The target is a Fis family transcriptional regulator from Aquisalimonas.

Target sequence: MNESERKNLEHELNATLGRACEAARGEIPGFQWVTHVMEYGEVTTNIHVVWVFDSNRHLAEALRAGHEAYLNHLTEEALEAAGVTVSDIRQHVDFDSEEECARAHGGDWKLRLTSEPEHVH

Starting nanobody, numbered sequentially along the chain: QLQLVESGGGLVQAGGSLRLSCTASGSLIRMGWFRQGPGKEREFVASINWVLGITYYVDSVKGRFTISRDNAKNTLYLQMNSLKSEDTAVYYCAAGRFLIGGNASLWGKGTRVTVSS

This is the structural model for those sequences.
């Protein structure tokens, strides 16, 4: 995938994941926002979507309430709408919190989403 | 230096159980297990977010395998129950930010698991 194609995909993903974010808005206590990271390589193996909650407590409660399956479904639909089909959506969805980003990375999401394990200490 | 050291592999009868261990020597975000069967590509088995405890399993092991960690010992575990011959593989501990597609930033040397019929 060349640089122009990559930029177009980023634009599409921003739009489709933005709609997924709106669909989830107000339905899950503590949910804040969703973002994606495209690592180097094939997009179908290197696309990651992260659903961000305000706190570790709300995130744990959301997972216990079964919202993971719903968010995986929204993510899969958003990726498909942008032309990305993955073999197992659960390998492309992660969950995180503002609380943990604040603790480990001083609230710097760019650093947290791209860091190696020893960066924060 | 960040290192991963696996142990606990061995020979076991089908239907039996084993527990794999992986000791890490550093800070971790996500750890997991991969396996490579004879003549096969390495495949994802399970992962855990170290601090948050969020787990994921490949469907073929869900309900049979349990990933866990002991923060005090900096050790990752894989409890394998109801083992089948198709679980025969070298099992690798891995660490990284995301563990999809073999994109781990660190790998162990592996521990062999053989499941006999």
């Amino acid at each position: 995938m060349n640089e122009s194609e990559r930029k177009n995909l980023e634009h599409e993903l921003n739009a489709t994941l933005g709609r997924a974010c709106e669909a989830a808005r107000g339905e899950i206590p503590g949910f804040q926002w969703v973002t994606h990271v495209m690592e180097y390589g094939e997009v179908t193996t290197n696309i990651h979507v992260v659903w961000v909650f305000d706190s570790n407590r709300h995130l744990a409660e959301a997972l216990r309430a079964g919202h993971e399956a719903y968010l995986n479904h929204l993510t899969e639909e958003a990726l498909e709408a942008a032309g990305v089909t993955v073999s197992d959506i659960r390998q492309h969805v992660d969950f995180d919190s503002e609380e943990e980003c604040a603790r480990a990375h001083g609230g710097d999401w760019k650093l947290r989403l791209t860091s190696e394990p020893e960066h924060v200490h | 230096q960040l290192q991963l050291v696996e142990s606990g592999g061995g020979l076991v009868q089908a239907g039996g159980s084993l527990r794999l261990s992986c000791t890490a020597s550093g800070s971790l975000i996500r750890m997991g297990w991969f396996r490579q069967g004879p003549g096969k590509e390495r495949e994802f088995v399970a992962s855990i977010n170290w601090v948050l405890g969020i787990t994921y399993y490949v469907d073929s092991v869900k309900g049979r395998f349990t990933i866990s960690r002991d923060n005090a010992k900096n050790t990752l575990y894989l409890q394998m129950n109801s083992l089948k011959s198709e679980d025969t593989a070298v099992y690798y501990c891995a660490a990284g930010r995301f563990l999809i597609g073999g994109n781990a930033s660190l790998w162990g040397k592996g521990t062999r698991v053989t499941v006999s019929s």

All structures and outcomes here are computed predictions, and none has been confirmed by experiment.

## Step 1: positions 30 and 56

Basically, proline in place of Arg30 plus arginine in place of Tyr56 pushes predicted binding downward. In the baseline (the best design so far), the binder's Arg30 forms a salt bridge with target Asp94, and Tyr56 rests against target Arg90. The variant has no reliable bound model. Either the lost bridge or new repulsion from Arg90 could be responsible.

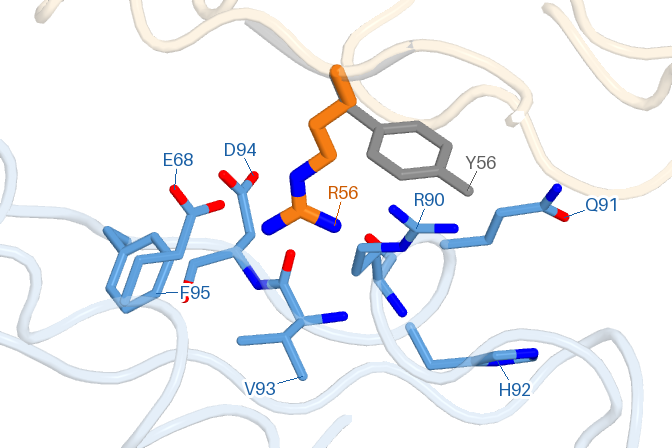
Arginine in place of Tyr56, overlaid on the baseline pose near target Arg90, with the old side chain gray, the new one orange and target residues blue. The close-ups each come from a single predicted structure, whose polar contacts are dashed; a bond that most other predictions lack is treated as absent in the text.

## Step 2: positions 56 and 103

In terms of predicted binding, asparagine in place of Tyr56 with leucine in place of Asn103 is a setback, and the pose becomes uncertain. Leucine's side chain cannot reproduce Asn103's hydrogen bond to target Asn46, and asparagine offers target Arg90 less surface than tyrosine. The two effects cannot be separated.

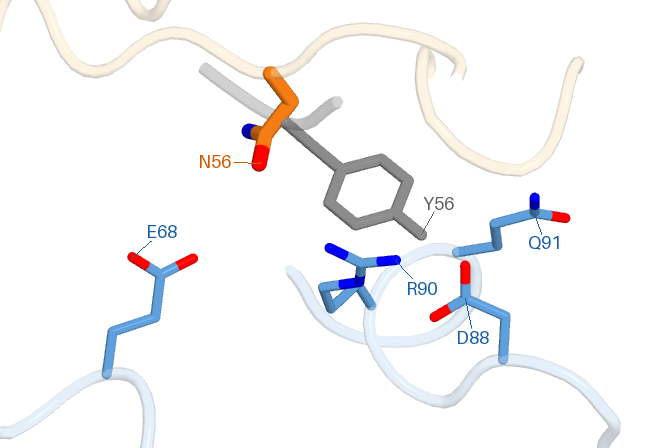
Asparagine in place of Tyr56, near target Glu68 and Arg90.

## Step 3: position 30

The variant with leucine in place of Arg30 is predicted to bind worse than the baseline. This isolates the CDR1 residue that pairs with target Asp94. Leucine is uncharged and yields no dependable pose, which suggests that the salt bridge matters.

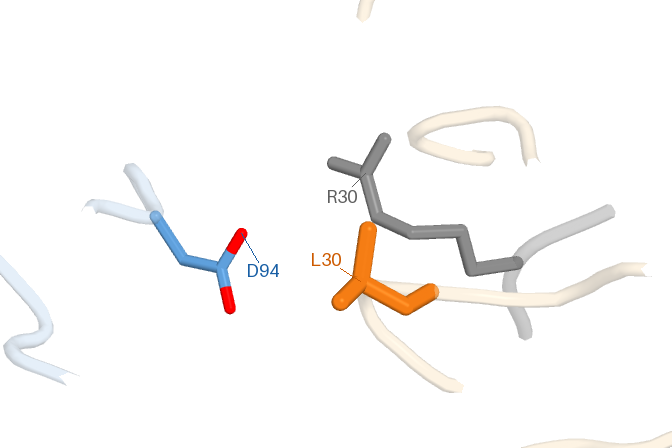
Leucine in place of Arg30, beside target Asp94.

## Step 4: position 29

Leucine in place of Ile29 pushes modelled binding downward. Ile29 only grazes target Ser115, yet its isomer leaves the complex poorly defined. The contacts don't explain this, though isoleucine's branching may help shape CDR1.

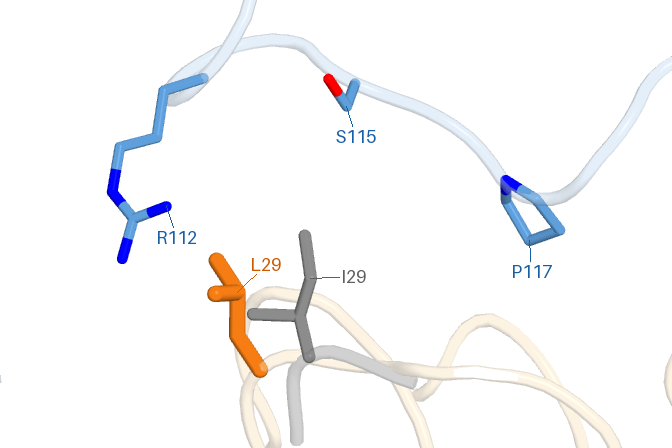
Leucine in place of Ile29, near target Arg112, Ser115 and Pro117.

## Step 5: position 27

For predicted binding, asparagine in place of Ser27 is a move backward. Ser27 brushes target Pro117 and Glu118, while the variant cannot be placed reliably. Perhaps a small side chain fits best beside this target loop.

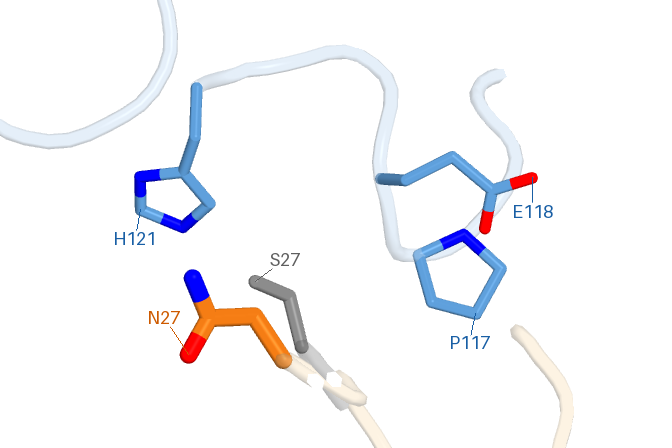
Asparagine in place of Ser27, overlaid on the baseline pose near target Pro117 and Glu118.

## Step 6: position 98

Compared with the baseline, tyrosine in place of Phe98 is predicted to bind worse. Phe98, in CDR3, lies against His48 and Val50 on a target strand. Tyrosine adds only a hydroxyl, but no trustworthy pose results, so the site may lack room or a partner for that group.

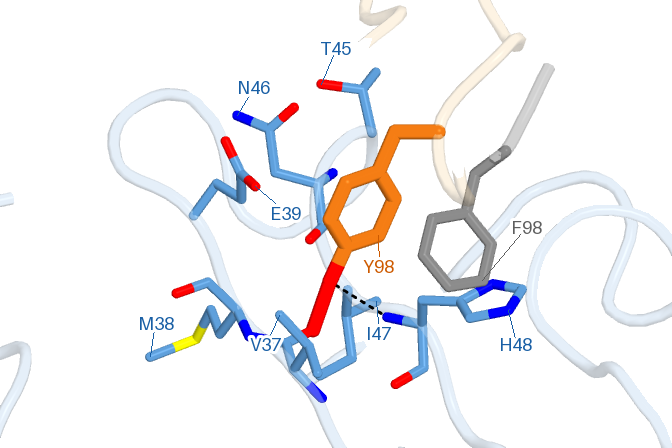
Tyrosine in place of Phe98, near target Val37 and His48.

## Step 7: positions 29 and 103

Basically, leucine in place of Ile29 plus threonine in place of Asn103 lowers computed binding. The model settles on no clear pose. Threonine may not reach target Asn46 as Asn103 does, but the leucine, replacing a light contact with target Ser115, is already unfavorable alone.

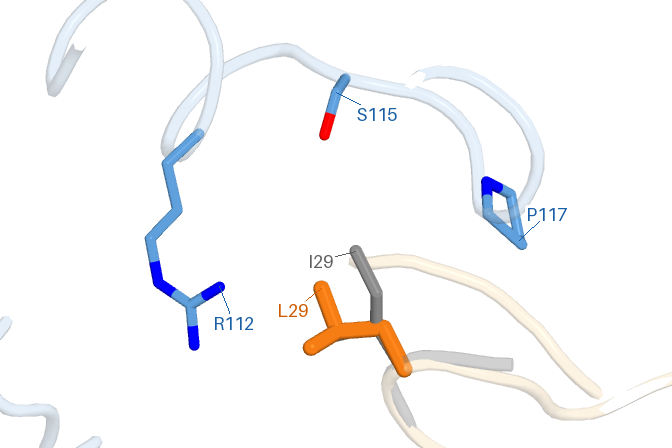
Leucine in place of Ile29, overlaid on the baseline pose near target Arg112 and Ser115.

## Step 8: positions 98 and 103

In terms of predicted binding, leucine in place of Phe98 with tyrosine in place of Asn103 loses ground. One removes the flat ring against target His48 and Val50, and the other puts a bulky ring where an amide bonds to target Asn46. Either could account for the uncertain pose.

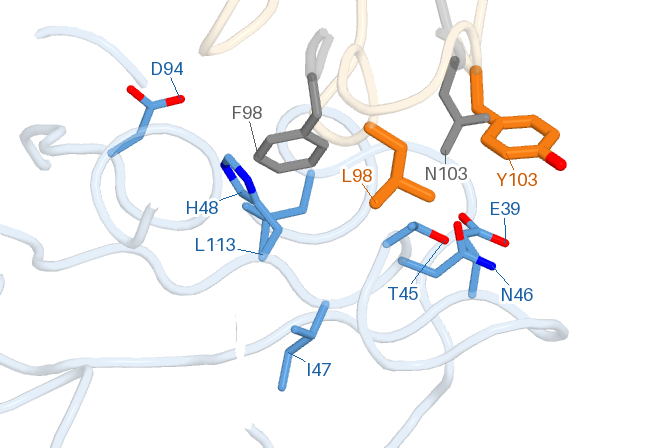
Leucine in place of Phe98 and tyrosine in place of Asn103, near target Asn46 and His48.

## Step 9: positions 56 and 100

The variant with threonine in place of Tyr56 and histidine in place of Ile100 falls below the baseline in predicted binding. The binder's Ile100 nestles among target His48, Gln91 and His92, where a polar ring may fit poorly. Tyrosine's packing against target Arg90 goes too, and without a reliable pose the cause stays open.

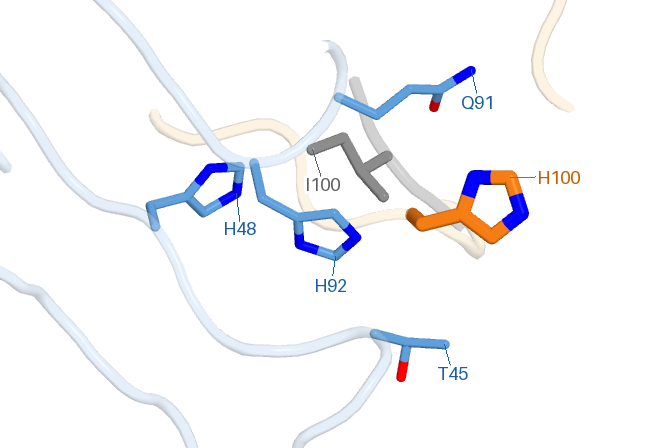
Histidine in place of Ile100, near target His48, Gln91 and His92.

## Step 10: position 98

Asparagine in place of Phe98 pushes expected binding downward. No convincing complex emerges, probably because a short polar amide cannot cover target His48 and Val50 as the phenyl ring does.

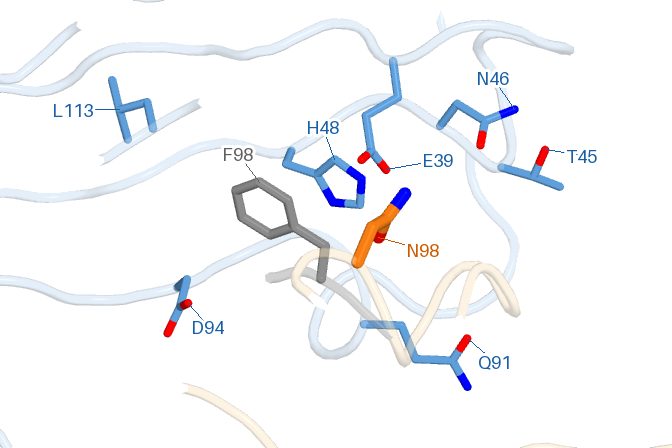
Asparagine in place of Phe98, overlaid on the baseline pose near target His48 and Asp94.

## Step 11: position 98

For modelled binding, histidine in place of Phe98 is a loss. It offers target His48 and Val50 a smaller, more polar ring, and its placement is uncertain. Together with tyrosine and asparagine, this suggests that the site prefers a fully nonpolar ring.

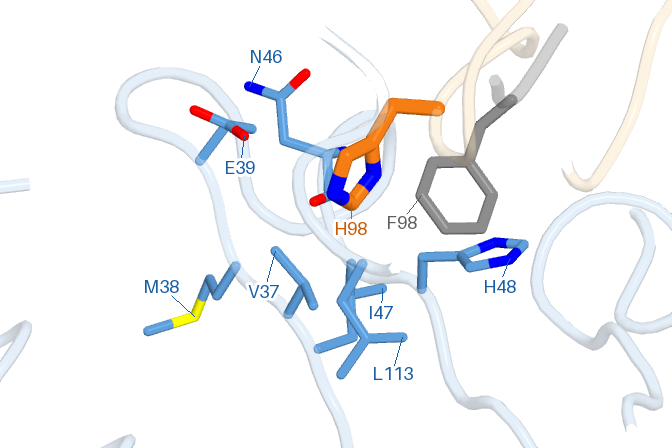
Histidine in place of Phe98, near target Val37 and His48.

## Step 12: positions 51 and 52

Set against the baseline, asparagine in place of Val51 with glutamine in place of Leu52 is predicted to bind worse. In CDR2, Val51 leans on target Glu100, and Leu52 on target Asn56 and Leu59. The two amides give no firm pose, plausibly through lost hydrophobic packing. The starting sequence remains the baseline.

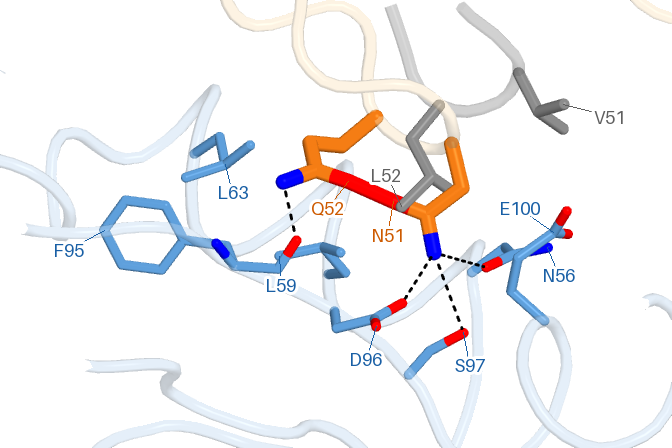
Asparagine in place of Val51 and glutamine in place of Leu52, near target Asn56, Leu59 and Glu100.

## Step 13: position 49

Basically, lysine in place of Asn49 pushes predicted binding upward. Asn49, in CDR2, has no consistent target partner. Lysine forms salt bridges with target Asp94 and Asp96 and a hydrogen bond to the backbone of Phe95 between them. Its reach and charge suit this acidic strand, apparently outweighing repulsion from nearby target Arg112. Lys49 joins the baseline.

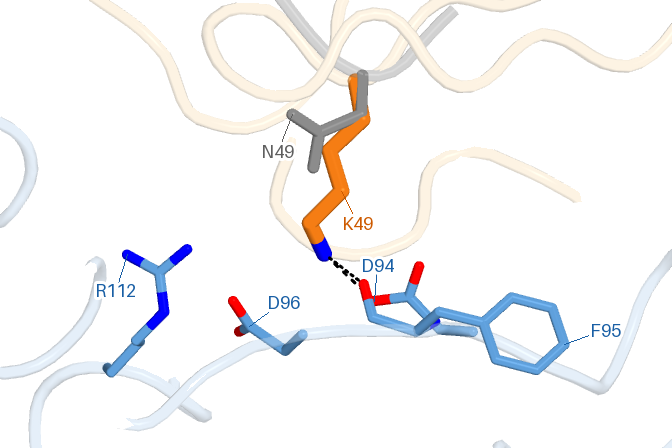
Lysine in place of Asn49, near target Asp94, Phe95, Asp96 and Arg112.

## Step 14: position 51

In terms of predicted binding, aspartate in place of Val51 is an improvement over the baseline. Valine simply touches target Glu100, whereas aspartate makes a salt bridge with target Arg103. That pairing seems to repay the cost of sitting near the negative Glu100. Asp51 is carried forward.

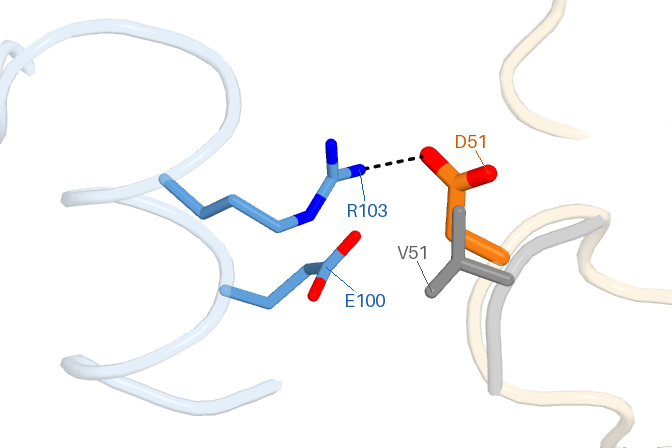
Aspartate in place of Val51, near target Glu100 and Arg103.

## Step 15: positions 28 and 51

The variant with serine in place of both Leu28 and Asp51 is predicted to bind far better than the baseline. Ser51 gives up the bridge to target Arg103 but turns a like-charge encounter with target Glu100 into a hydrogen bond. Ser28 sits against target Pro117, as leucine does.

Elsewhere, the binder's Ser27 gains a backbone-to-backbone hydrogen bond with target Glu118, Lys49 regains its bond to the target's Phe95 backbone, and Arg97 loses contact with target Leu113. Relieved repulsion and a better-seated CDR1 may both contribute, so neither mutation gets sole credit. Both are kept.

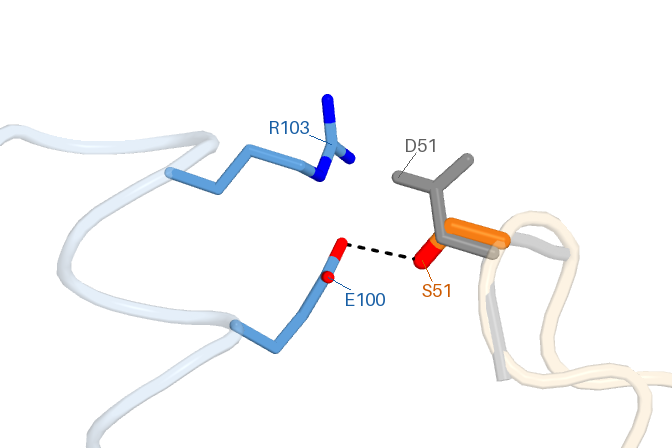
Serine in place of Asp51, near target Glu100 and Arg103.

## Step 16: positions 51 and 56

Asparagine in place of Ser51 plus isoleucine in place of Tyr56 leaves predicted binding about where it is. Asparagine preserves the hydrogen bond to target Glu100. Tyr56 now rests on target Phe95, whereas isoleucine contacts target Arg90. The binder's Ile54 picks up Phe95, perhaps compensating, while Ile100 loses target His92. Neither mutation is kept.

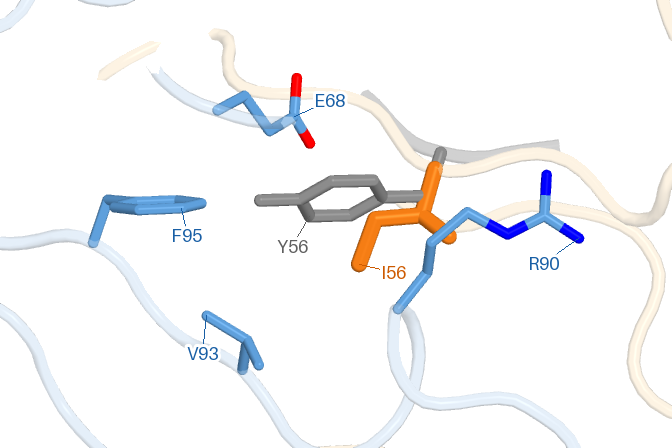
Isoleucine in place of Tyr56, near target Arg90 and Phe95.

## Step 17: position 56

In terms of computed binding, serine in place of Tyr56 is neither a gain nor a loss. The contact with target Phe95 disappears and serine finds no lasting partner, so the ring looks dispensable in this background. The baseline stands.

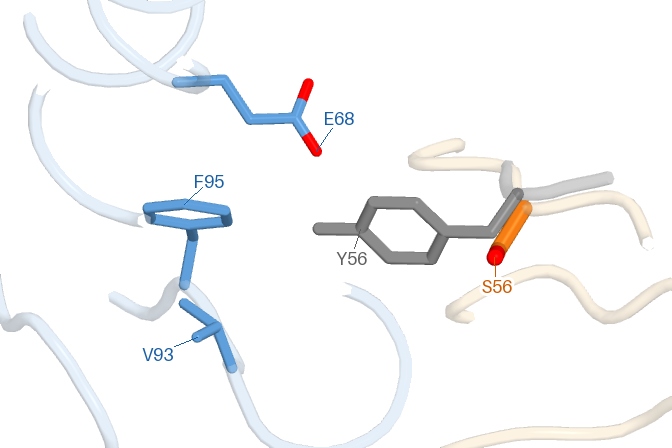
Serine in place of Tyr56, near target Glu68, Val93 and Phe95.

## Step 18: position 96

Compared with the baseline, arginine in place of Gly96 is predicted to bind worse. This CDR3 glycine skims target Pro117, while arginine makes no stable contact. The binder's Arg97 loses its salt bridge to target Asp96, and Leu2 and Phe44 lose target Pro117 and Gln91, respectively. New contacts from Ser51 to target Arg103 and Leu99 to target Gln91 apparently fail to compensate. The added bulk may shift the loop, and Gly96 stays.

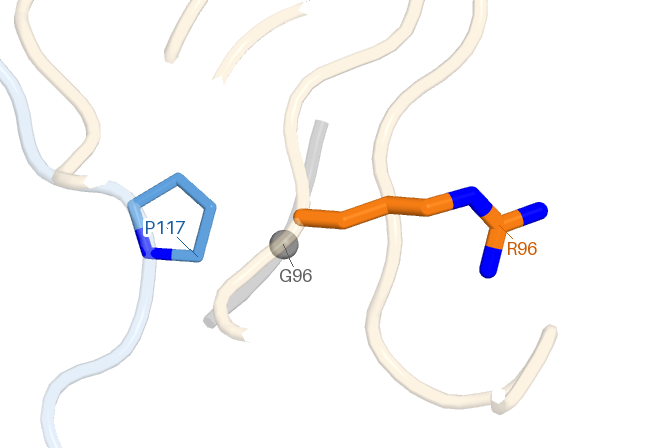
Arginine in place of Gly96, near target Pro117.

## What this target wants

The best design comes from step 15 and is predicted to bind far better than the start, with a confidently modelled interface. It has serine in place of Leu28, lysine in place of Asn49 and serine in place of Val51.

Final sequence: QLQLVESGGGLVQAGGSLRLSCTASGSSIRMGWFRQGPGKEREFVASIKWSLGITYYVDSVKGRFTISRDNAKNTLYLQMNSLKSEDTAVYYCAAGRFLIGGNASLWGKGTRVTVSS

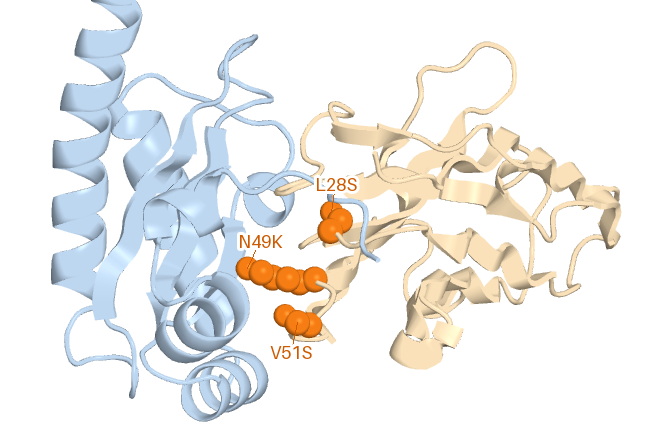
The whole final complex, with the target pale blue, the binder pale orange and side chains that differ from the start as orange spheres.

The predictions favor positive binder side chains facing the target's acidic strand: Arg30 at Asp94, and Lys49 and Arg97 at both Asp94 and Asp96. They also favor nonpolar packing around target His48, supplied by Phe98 and Ile100. At binder position 51, a neutral hydrogen-bonding residue suits target Glu100. The binder's small Ser27, Ser28 and Gly96 fit beside the target loop around Pro117, while Asn103 and Ser105 hydrogen-bond to target Asn46 and Glu116. Binder position 56 appears tolerant in the final background.

On the binder, the predictions argue against removing Arg30's charge, adding polarity at 98, swapping Ile29 for leucine, or enlarging 27 or 96. Changes at 52, 100 and 103 fare worse too, but are tested only in pairs, so that warning is less certain.